Our target was the sulfur carrier subunit of molybdopterin synthase from Candidatus Marsarchaeota group 2, a small protein involved in making the molybdenum cofactor.

Target sequence: MKVTVRYFARLREMLGKSSDEFELEDSSTIMDLLNLLSTRYPNLKSAVFENDGKTLKKIYQVLVSGQHVSEPNRKLHDGDIVAILPPVAGG

The site combined hydrophobic target residues (F8, L63, I81, A83, L85, V88) with two polar flanks, one bearing R6, R12 and E13, the other a loop from S65 to H68. We began with a 77-residue minibinder that faced it with helices 1 and 3.

Starting design: DPVDESLLDLVQFLSEMVQKRAKNLPKSDKNIQKAISLAKTRKKYVVAAFKKGDKKLFKKRLTKFLKAFKAFSKLVN

Predicted complex (target, then binder):
Amino acid sequence: MKVTVRYFARLREMLGKSSDEFELEDSSTIMDLLNLLSTRYPNLKSAVFENDGKTLKKIYQVLVSGQHVSEPNRKLHDGDIVAILPPVAGG
Amino acid sequence: DPVDESLLDLVQFLSEMVQKRAKNLPKSDKNIQKAISLAKTRKKYVVAAFKKGDKKLFKKRLTKFLKAFKAFSKLVN
């Protein structure tokens, strides 16, 4: 299945791109995608992830097709758009 | 400013997600409809501040928009 990742603000600056497209196995979860990101982009791993390299720091939020997702084991579907919301809001 | 343009793109993306989610939400629910309307209004204010080049106002309105989006997301998820 194919999933799109959208990057904004500091994440876009750190990666030099606004989006990525990944080919994932059909049973892939949000945690599987986050692991892939931390492996592919080492500078993202230290800035965005906790020490386990699988969990986002609390200041980041994940959206899947416009829904906040708190469970890392939630399955992804073909055509999903995953957005990582950086800590830009001061409120 | 590339960062401000990226933040405007974030606002546009989140506004589109509100509109897409809204298509499947009950139009009779006053709290849901109020949250949708607030997000639309605050998106307009962010865009206006960006077009003026007013960075302080842009960041202030961006913060208010993100709060509206977060409230909408909690209400409907």
């Amino acid at each position: 299945m194919k999933v799109t990742v959208r990057y904004f603000a500091r994440l876009r600056e750190m990666l030099g791109k606004s989006s990525d497209e990944f080919e994932l196995e059909d049973s892939s979860t949000i945690m599987d995608l986050l692991n892939l990101l931390s492996t592919r982009y080492p500078n993202l791993k230290s800035a965005v992830f906790e020490n386990d390299g699988k969990t986002l720091k609390k200041i980041y939020q994940v959206l899947v097709s416009g829904q906040h997702v708190s469970e890392p084991n939630r399955k992804l579907h073909d055509g999903d758009i995953v957005a990582i919301l950086p800590p830009v809001a001061g409120g | 400013d590339p960062v401000d343009e990226s933040l405007l793109d974030l606002v546009q993306f989140l506004s589109e997600m509100v509109q897409k989610r809204a298509k499947n939400l009950p139009k009779s629910d006053k709290n849901i409809q109020k949250a949708i309307s607030l997000a639309k209004t605050r998106k307009k204010y962010v865009v206006a501040a960006f077009k003026k080049g007013d960075k302080k106002l842009f960041k202030k309105r961006l913060t208010k928009f993100l709060k509206a989006f977060k409230a909408f997301s909690k209400l409907v998820n």

Every structure and binding effect you'll meet here was computed, not measured. Each candidate was built on the running best and compared with it, and replacements always refer to the binder.

## Candidate 1

Introduce L14->K + L66->R, and what you got was a predicted decline in binding. The leucines had brushed the target's L63 and L85 from helix 1 and its V88 from helix 3. The variant had no reliable pose, perhaps because charges suit such greasy surroundings poorly.

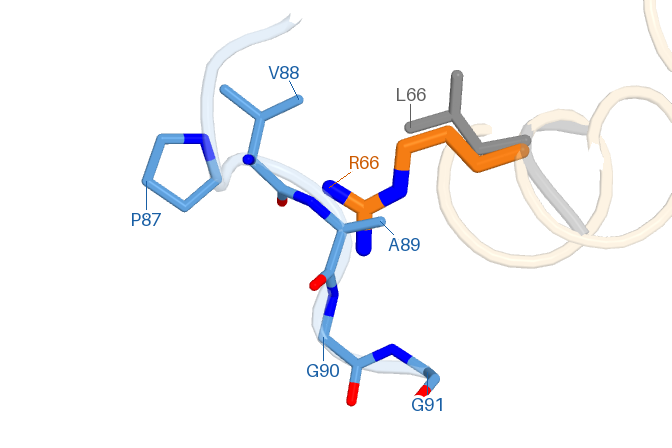
L66->R near target V88 and A89, with the variant overlaid on the earlier pose; in close-ups, old side chains are gray, new ones orange and target residues blue. The close-ups each come from a single predicted structure, whose polar contacts are dashed; some don't hold up in repeat predictions, and the text doesn't count them.

## Candidate 2

Here's what D9->E + F13->Y did: it left predicted affinity about the same. On helix 1, glutamate kept the salt bridge to target R12 but lost the one to R6. F13 had rested against target R6, F8, I81 and A83, whereas tyrosine made only glancing contacts. We kept the starting design.

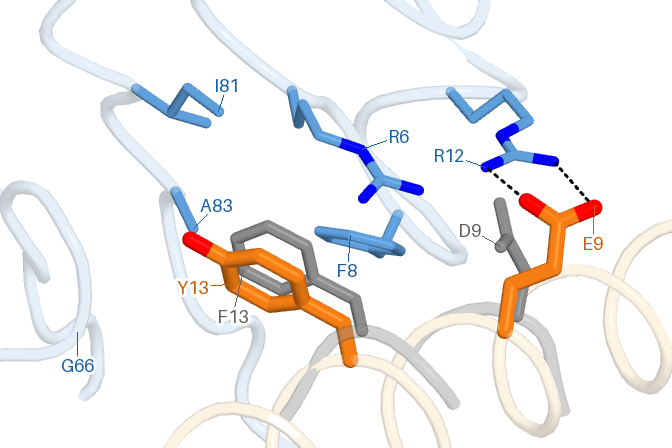
D9->E + F13->Y with target R6, F8, R12, I81 and A83.

## Candidate 3

The computed call for S6->E + K70->V was a loss. The binder's S6 had hydrogen-bonded to target R12 and the backbone of A9, while its K70 grazed target Q61 and H68. Glutamate beside an arginine sounds attractive, but no dependable pose emerged, and we couldn't assign blame to either replacement.

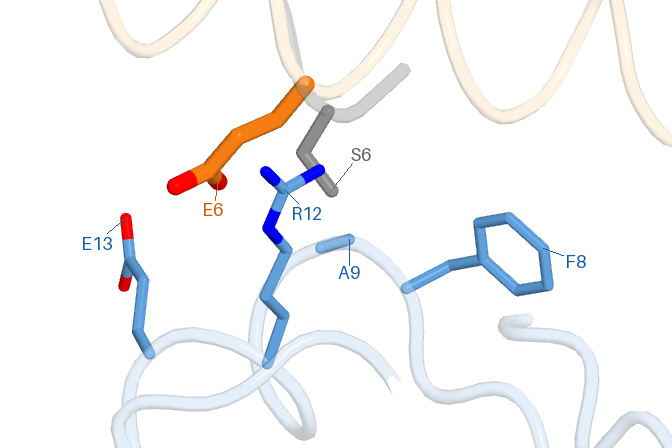
S6->E near target F8, A9, R12 and E13.

## Candidate 4

With T63->N in place, the binder appeared in the model to match the running best. This helix 3 threonine had no steady partner, and asparagine only skimmed target V88 and A89. Meanwhile, binder F69 lost its packing against target H68. We didn't carry it forward.

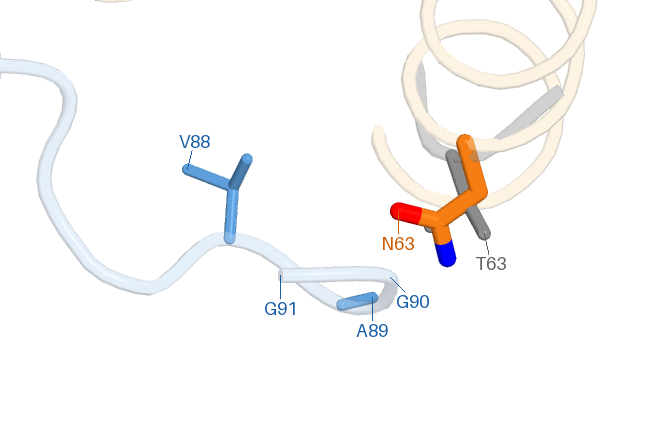
T63->N beside target V88 through G91.

## Candidate 5

All told, the L10->P + L14->A variant was predicted to bind more weakly, and it had no trustworthy pose. L10 had leaned on target F8, and L14 had lightly touched target L63 and L85. Proline tends to disrupt helices and alanine gives up hydrophobic bulk, so either could have been responsible.

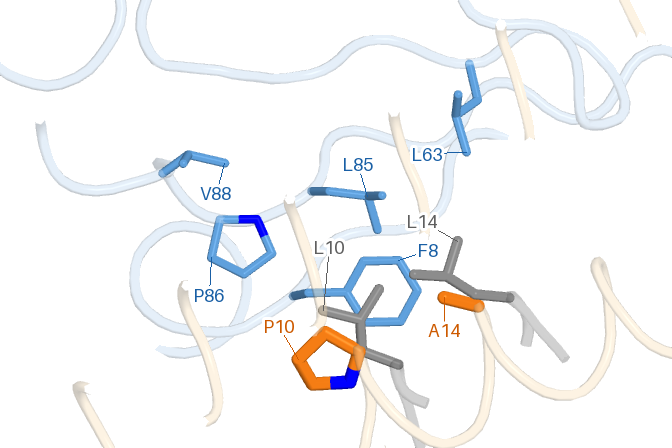
L10->P + L14->A with target F8, L63 and L85.

## Candidate 6

Per the model, S6->M + K67->T probably impaired recognition, and the binder couldn't be placed with confidence. K67, on helix 3, had no steady target contact. That made me suspect position 6, since methionine lacks the hydroxyl serine offered to target A9 and R12.

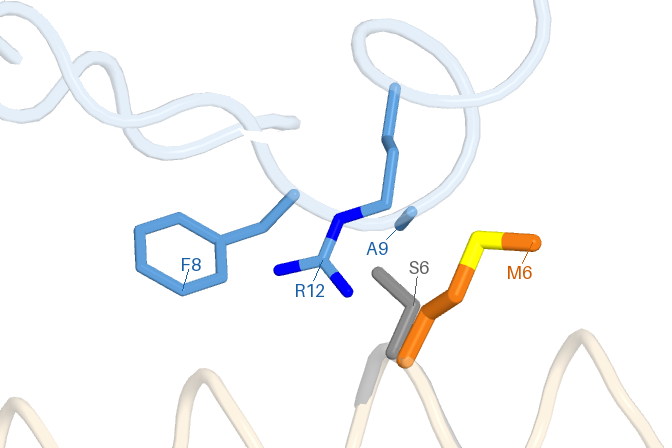
S6->M near target F8, A9 and R12, with the variant overlaid on the earlier pose.

## Candidate 7

Introduce L10->M + F69->H, and you got a predicted improvement. Methionine kept leucine's contact with target F8 and also reached L85, as a flexible hydrophobic chain might. On helix 3, F69 had packed against target L63 and H68; histidine touched these and G66 only lightly. Binder M17 also picked up target S65. The pair became the running best, with the credit undivided.

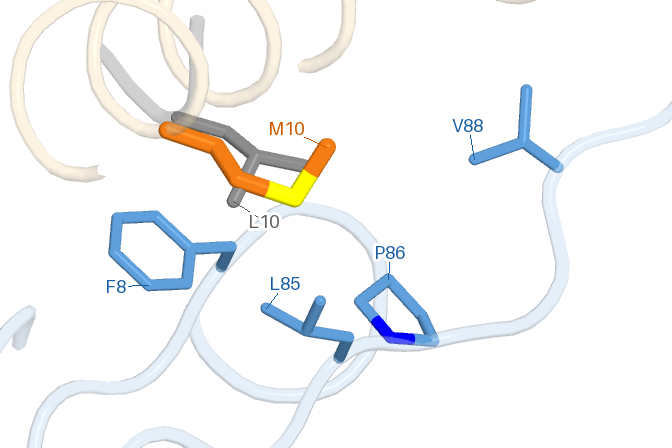
L10->M with target F8, L85, P86 and V88.

## Candidate 8

Here's what V76->T did: it raised predicted affinity. Near the end of helix 3, valine had made no steady contact. Threonine just reached target Q67, and binder R21 now packed against that glutamine too. A hydroxyl in place of a methyl plausibly suited this polar neighbor, and we kept it.

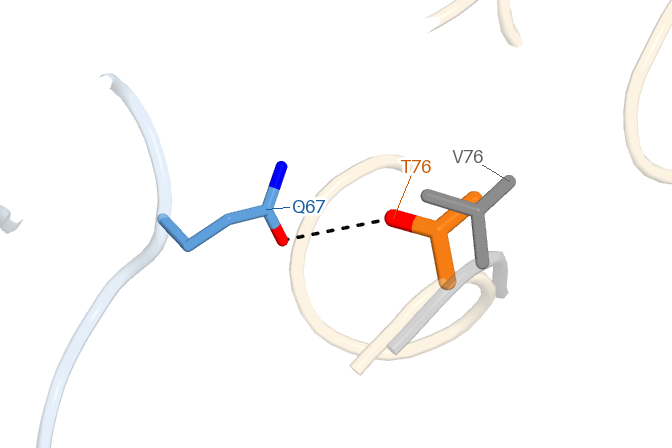
V76->T beside target Q67.

## Candidate 9

The modelled verdict on S6->W + F72->S was a loss. Tryptophan spread over target A9, R12 and E13, but gave up serine's hydrogen bond to the A9 backbone. On helix 3, position 72 lost its faint contact with target Q67. That glutamine exchanged a hydrogen bond with binder S73 for one with N77, and binder M17 left target S65.

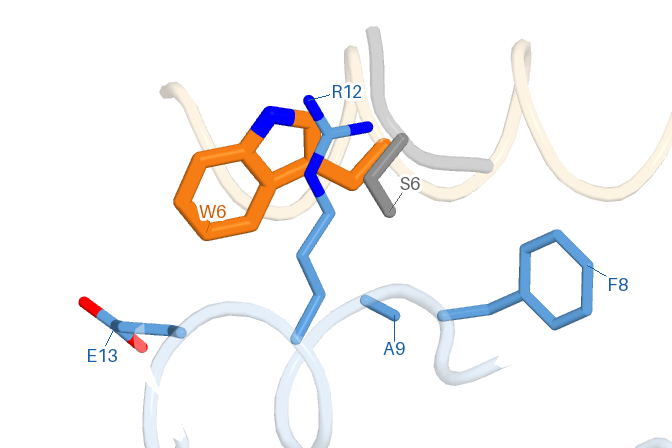
S6->W with target F8, A9, R12 and E13.

## Candidate 10

With L66->F + K70->L in place, the binder was predicted to underperform the running best. Both positions kept their target partners, V88 and H68 respectively. But binder H69 lost a hydrogen bond to the target's G66 backbone, and binder S73 lost one to Q67. The new shapes may have nudged helix 3 out of alignment.

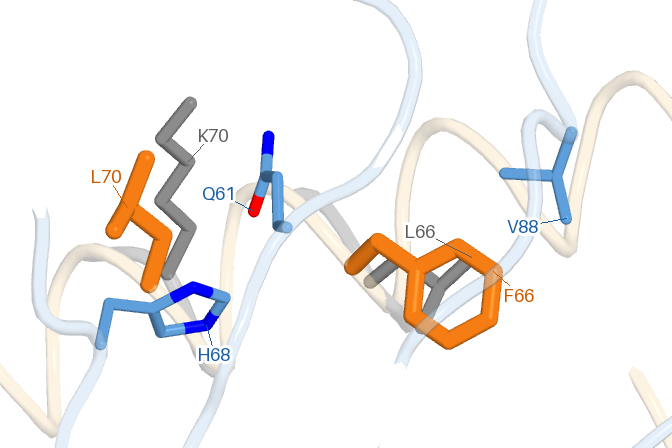
L66->F + K70->L with target Q61, H68 and V88.

## Candidate 11

All told, the L14->I + A39->L variant was expected to bind more strongly. Isoleucine settled against target L63, which leucine had only brushed. Binder H69 also packed there, and binder S6 regained target R12, although S73 lost its hydrogen bond to target Q67. Position 39, on helix 2, had no steady contact either way. A better fit at 14 seemed likely, but wasn't tested alone. Both went forward.

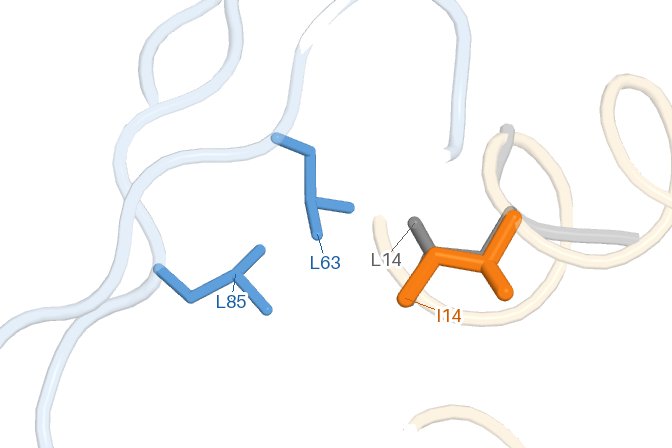
L14->I with target L63 and L85.

## Candidate 12

Per the model, D9->S + F72->Y probably enhanced recognition. Serine surrendered aspartate's salt bridges to target R6 and R12 and merely grazed F8, while binder S6 lost R12 as well. Tyrosine made slight contact with target Q67, where phenylalanine had no steady partner. The contacts don't explain this gain well, but the pair became the running best.

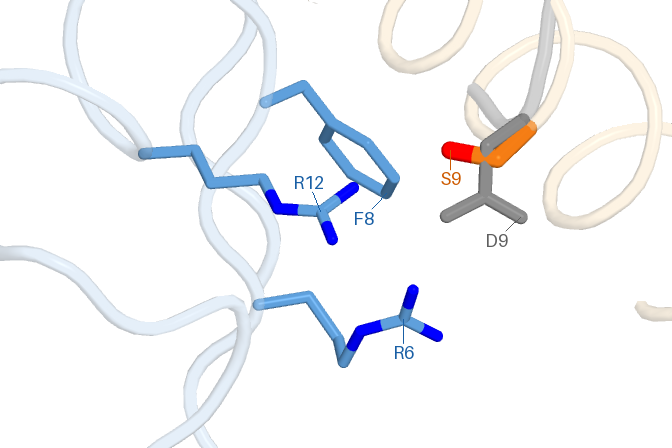
D9->S with target R6, F8 and R12.

## Candidate 13

Introduce S37->K, and you got no real shift in predicted binding. Neither side chain engaged the target from this spot on helix 2, though binder M17 lost its packing on target I81. We stayed with serine.

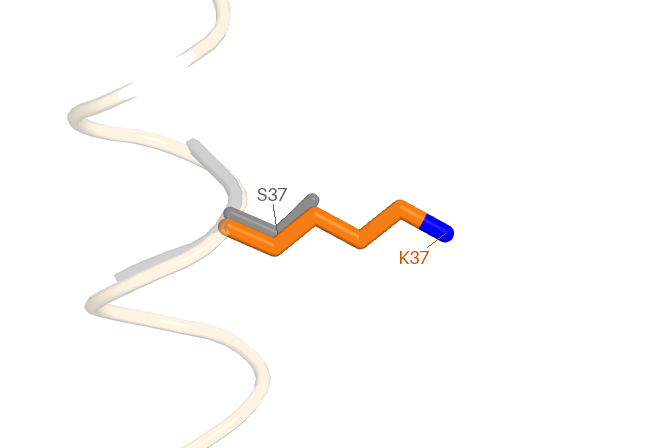
S37->K, with no target residue close enough to draw.

## Candidate 14

Here's what D1->S + V3->K did: it kept computed affinity roughly level. Position 1 had no steady partner before or after. Early in helix 1, valine had packed against target A9 and E13. Lysine kept only A9, with no salt bridge to that glutamate. Neither replacement was retained.

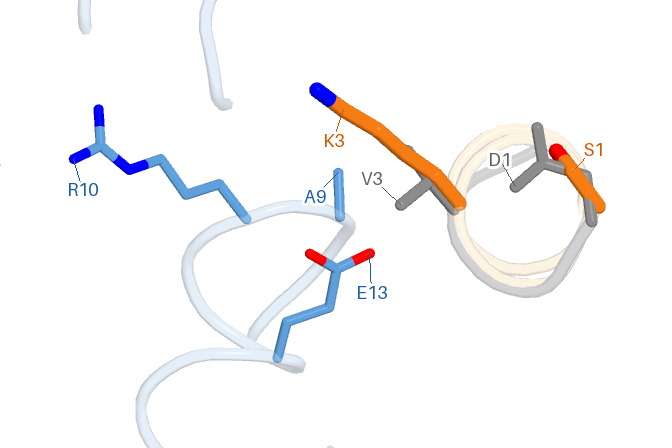
D1->S + V3->K near target A9, R10 and E13.

## Candidate 15

The computed call for S6->Y was a loss. Like tryptophan, tyrosine lay across target A9, R12 and E13 without the hydrogen bond to the A9 backbone. This time the replacement came alone. I'd infer that a small hydroxyl close to the helix mattered more here than broad packing, which fits all the variants at this position.

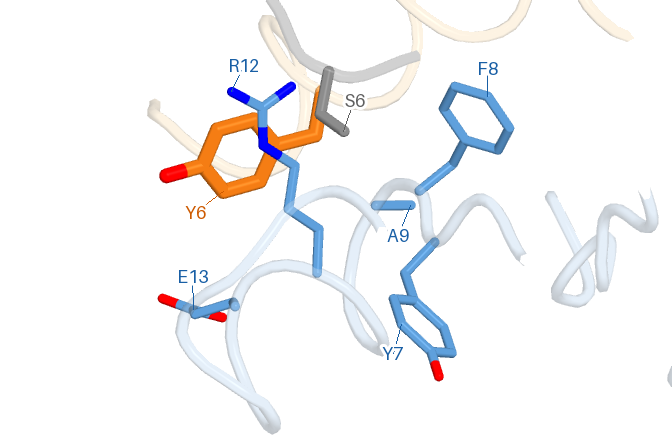
S6->Y with target F8, A9, R12 and E13.

## Candidate 16

With V3->K + S9->D in place, the binder looked, by prediction, about equal to the running best. Lysine only skimmed target E13, while aspartate restored the salt bridges to target R6 and R12. Since lysine had also appeared in a neutral pair, those bridges seemed dispensable. That hints that Y72 drove the gain in candidate 12. The running best stood.

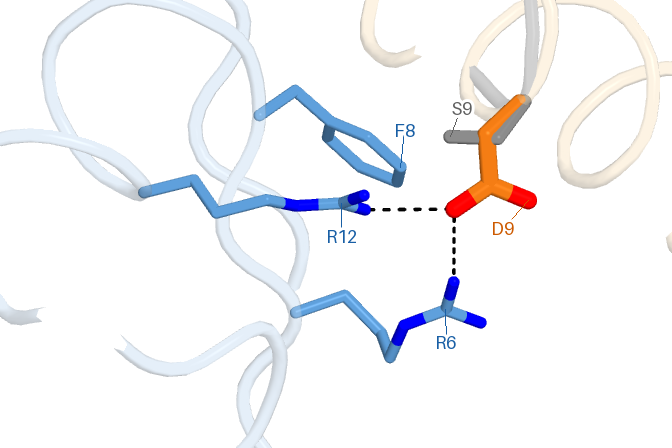
S9->D with target R6, F8 and R12.

## Candidate 17

All told, the R21->L variant was predicted to bind more weakly. From helix 1, leucine still packed against target Q67, as arginine had. But Q67 lost its hydrogen bond with the backbone of binder S73 and gained one with that of T76. Arginine's length or polar tip may have helped position the glutamine.

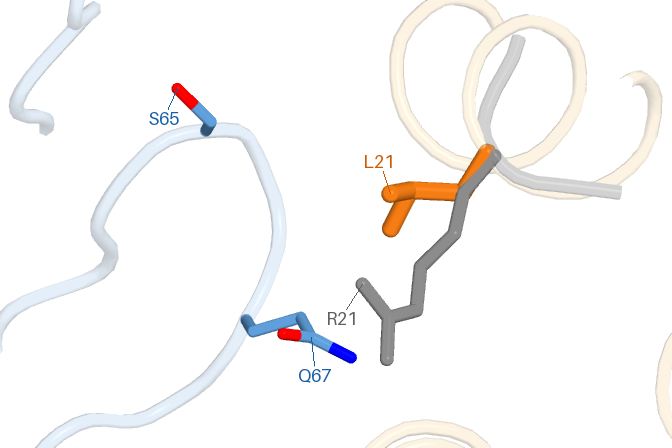
R21->L with target S65 and Q67.

## Candidate 18

Per the model, K59->I + S73->Q probably impaired recognition, and severely. Position 59, on helix 3, stayed in light contact with the target's tail around V88. Glutamine at 73 kept serine's hydrogen bond to the target's H68 backbone and packed against Q67 and H68. Yet target Q67 lost its hydrogen bonds to both binder T76 and the backbone at 73. Crowding is a plausible cause, though the replacements weren't separated.

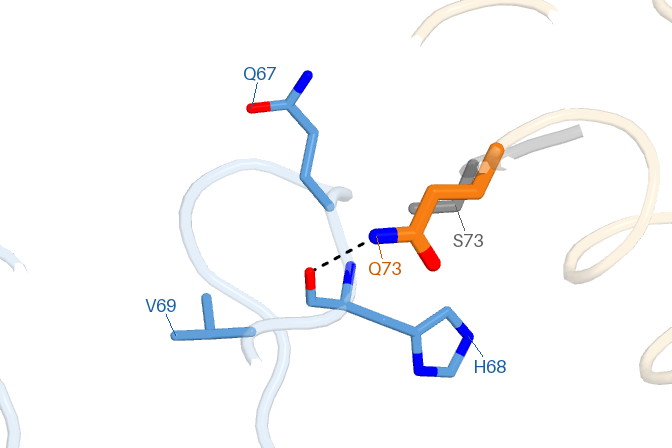
S73->Q with target Q67, H68 and V69.

## Candidate 19

Introduce R21->V, and you got a steep predicted decline. Valine scarcely reached target S65 and Q67, and the hydrogen bond between binder S73's backbone and Q67 disappeared again. Leucine had at least kept the packing, so the larger drop suggested that reach mattered. Valine's poorer fit to helices may have added to it.

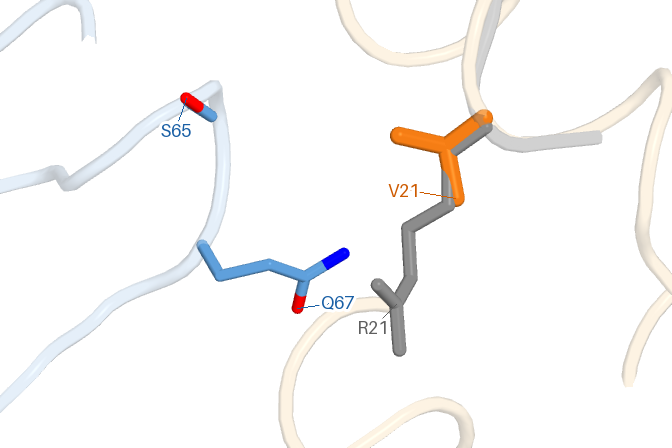
R21->V with target S65 and Q67.

## The overall best

The best design was candidate 12, which had accumulated D9->S + L10->M + L14->I + A39->L + F69->H + F72->Y + V76->T. It was predicted to bind far better than the start, with a confidently modelled interface.

Final design: DPVDESLLSMVQFISEMVQKRAKNLPKSDKNIQKAISLLKTRKKYVVAAFKKGDKKLFKKRLTKFLKAHKAYSKLTN

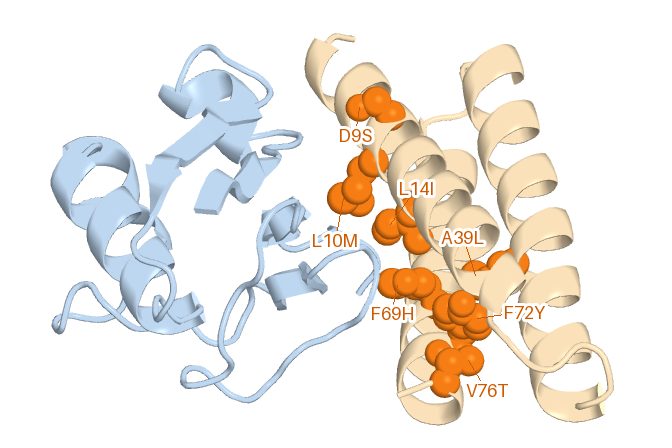
The final complex, with the target pale blue, the binder pale orange and side chains that differ from the start as orange spheres.

## What this target wants

The predictions favored a hydrophobic center. On the binder, M10 covered target F8 and L85, F13 covered F8, I81 and A83, I14 met L63, and M17 spanned S65, G66 and I81. Binder leucines 62 and 66 held target V88, while V3 and L7 rested on target A9.

Around the target's G66, Q67 and H68, they favored polar side chains. Binder H69 hydrogen-bonded to G66 and H68, the small S73 to Q67 and H68, and T76 and N77 to Q67. The binder's long R21 and K70 packed against Q67 and H68 respectively. On the other flank, a small serine at binder position 6 was preferred, bonded to the target's A9 backbone, while salt bridges from position 9 appeared optional.

The clearest things to avoid were an aromatic ring at binder position 6 and a shorter hydrophobic residue at 21. On the weaker evidence of paired replacements, the predictions also disfavored proline at 10, lysine or alanine at 14, arginine or phenylalanine at 66, hydrophobic substitutes at 70 and a larger side chain at 73.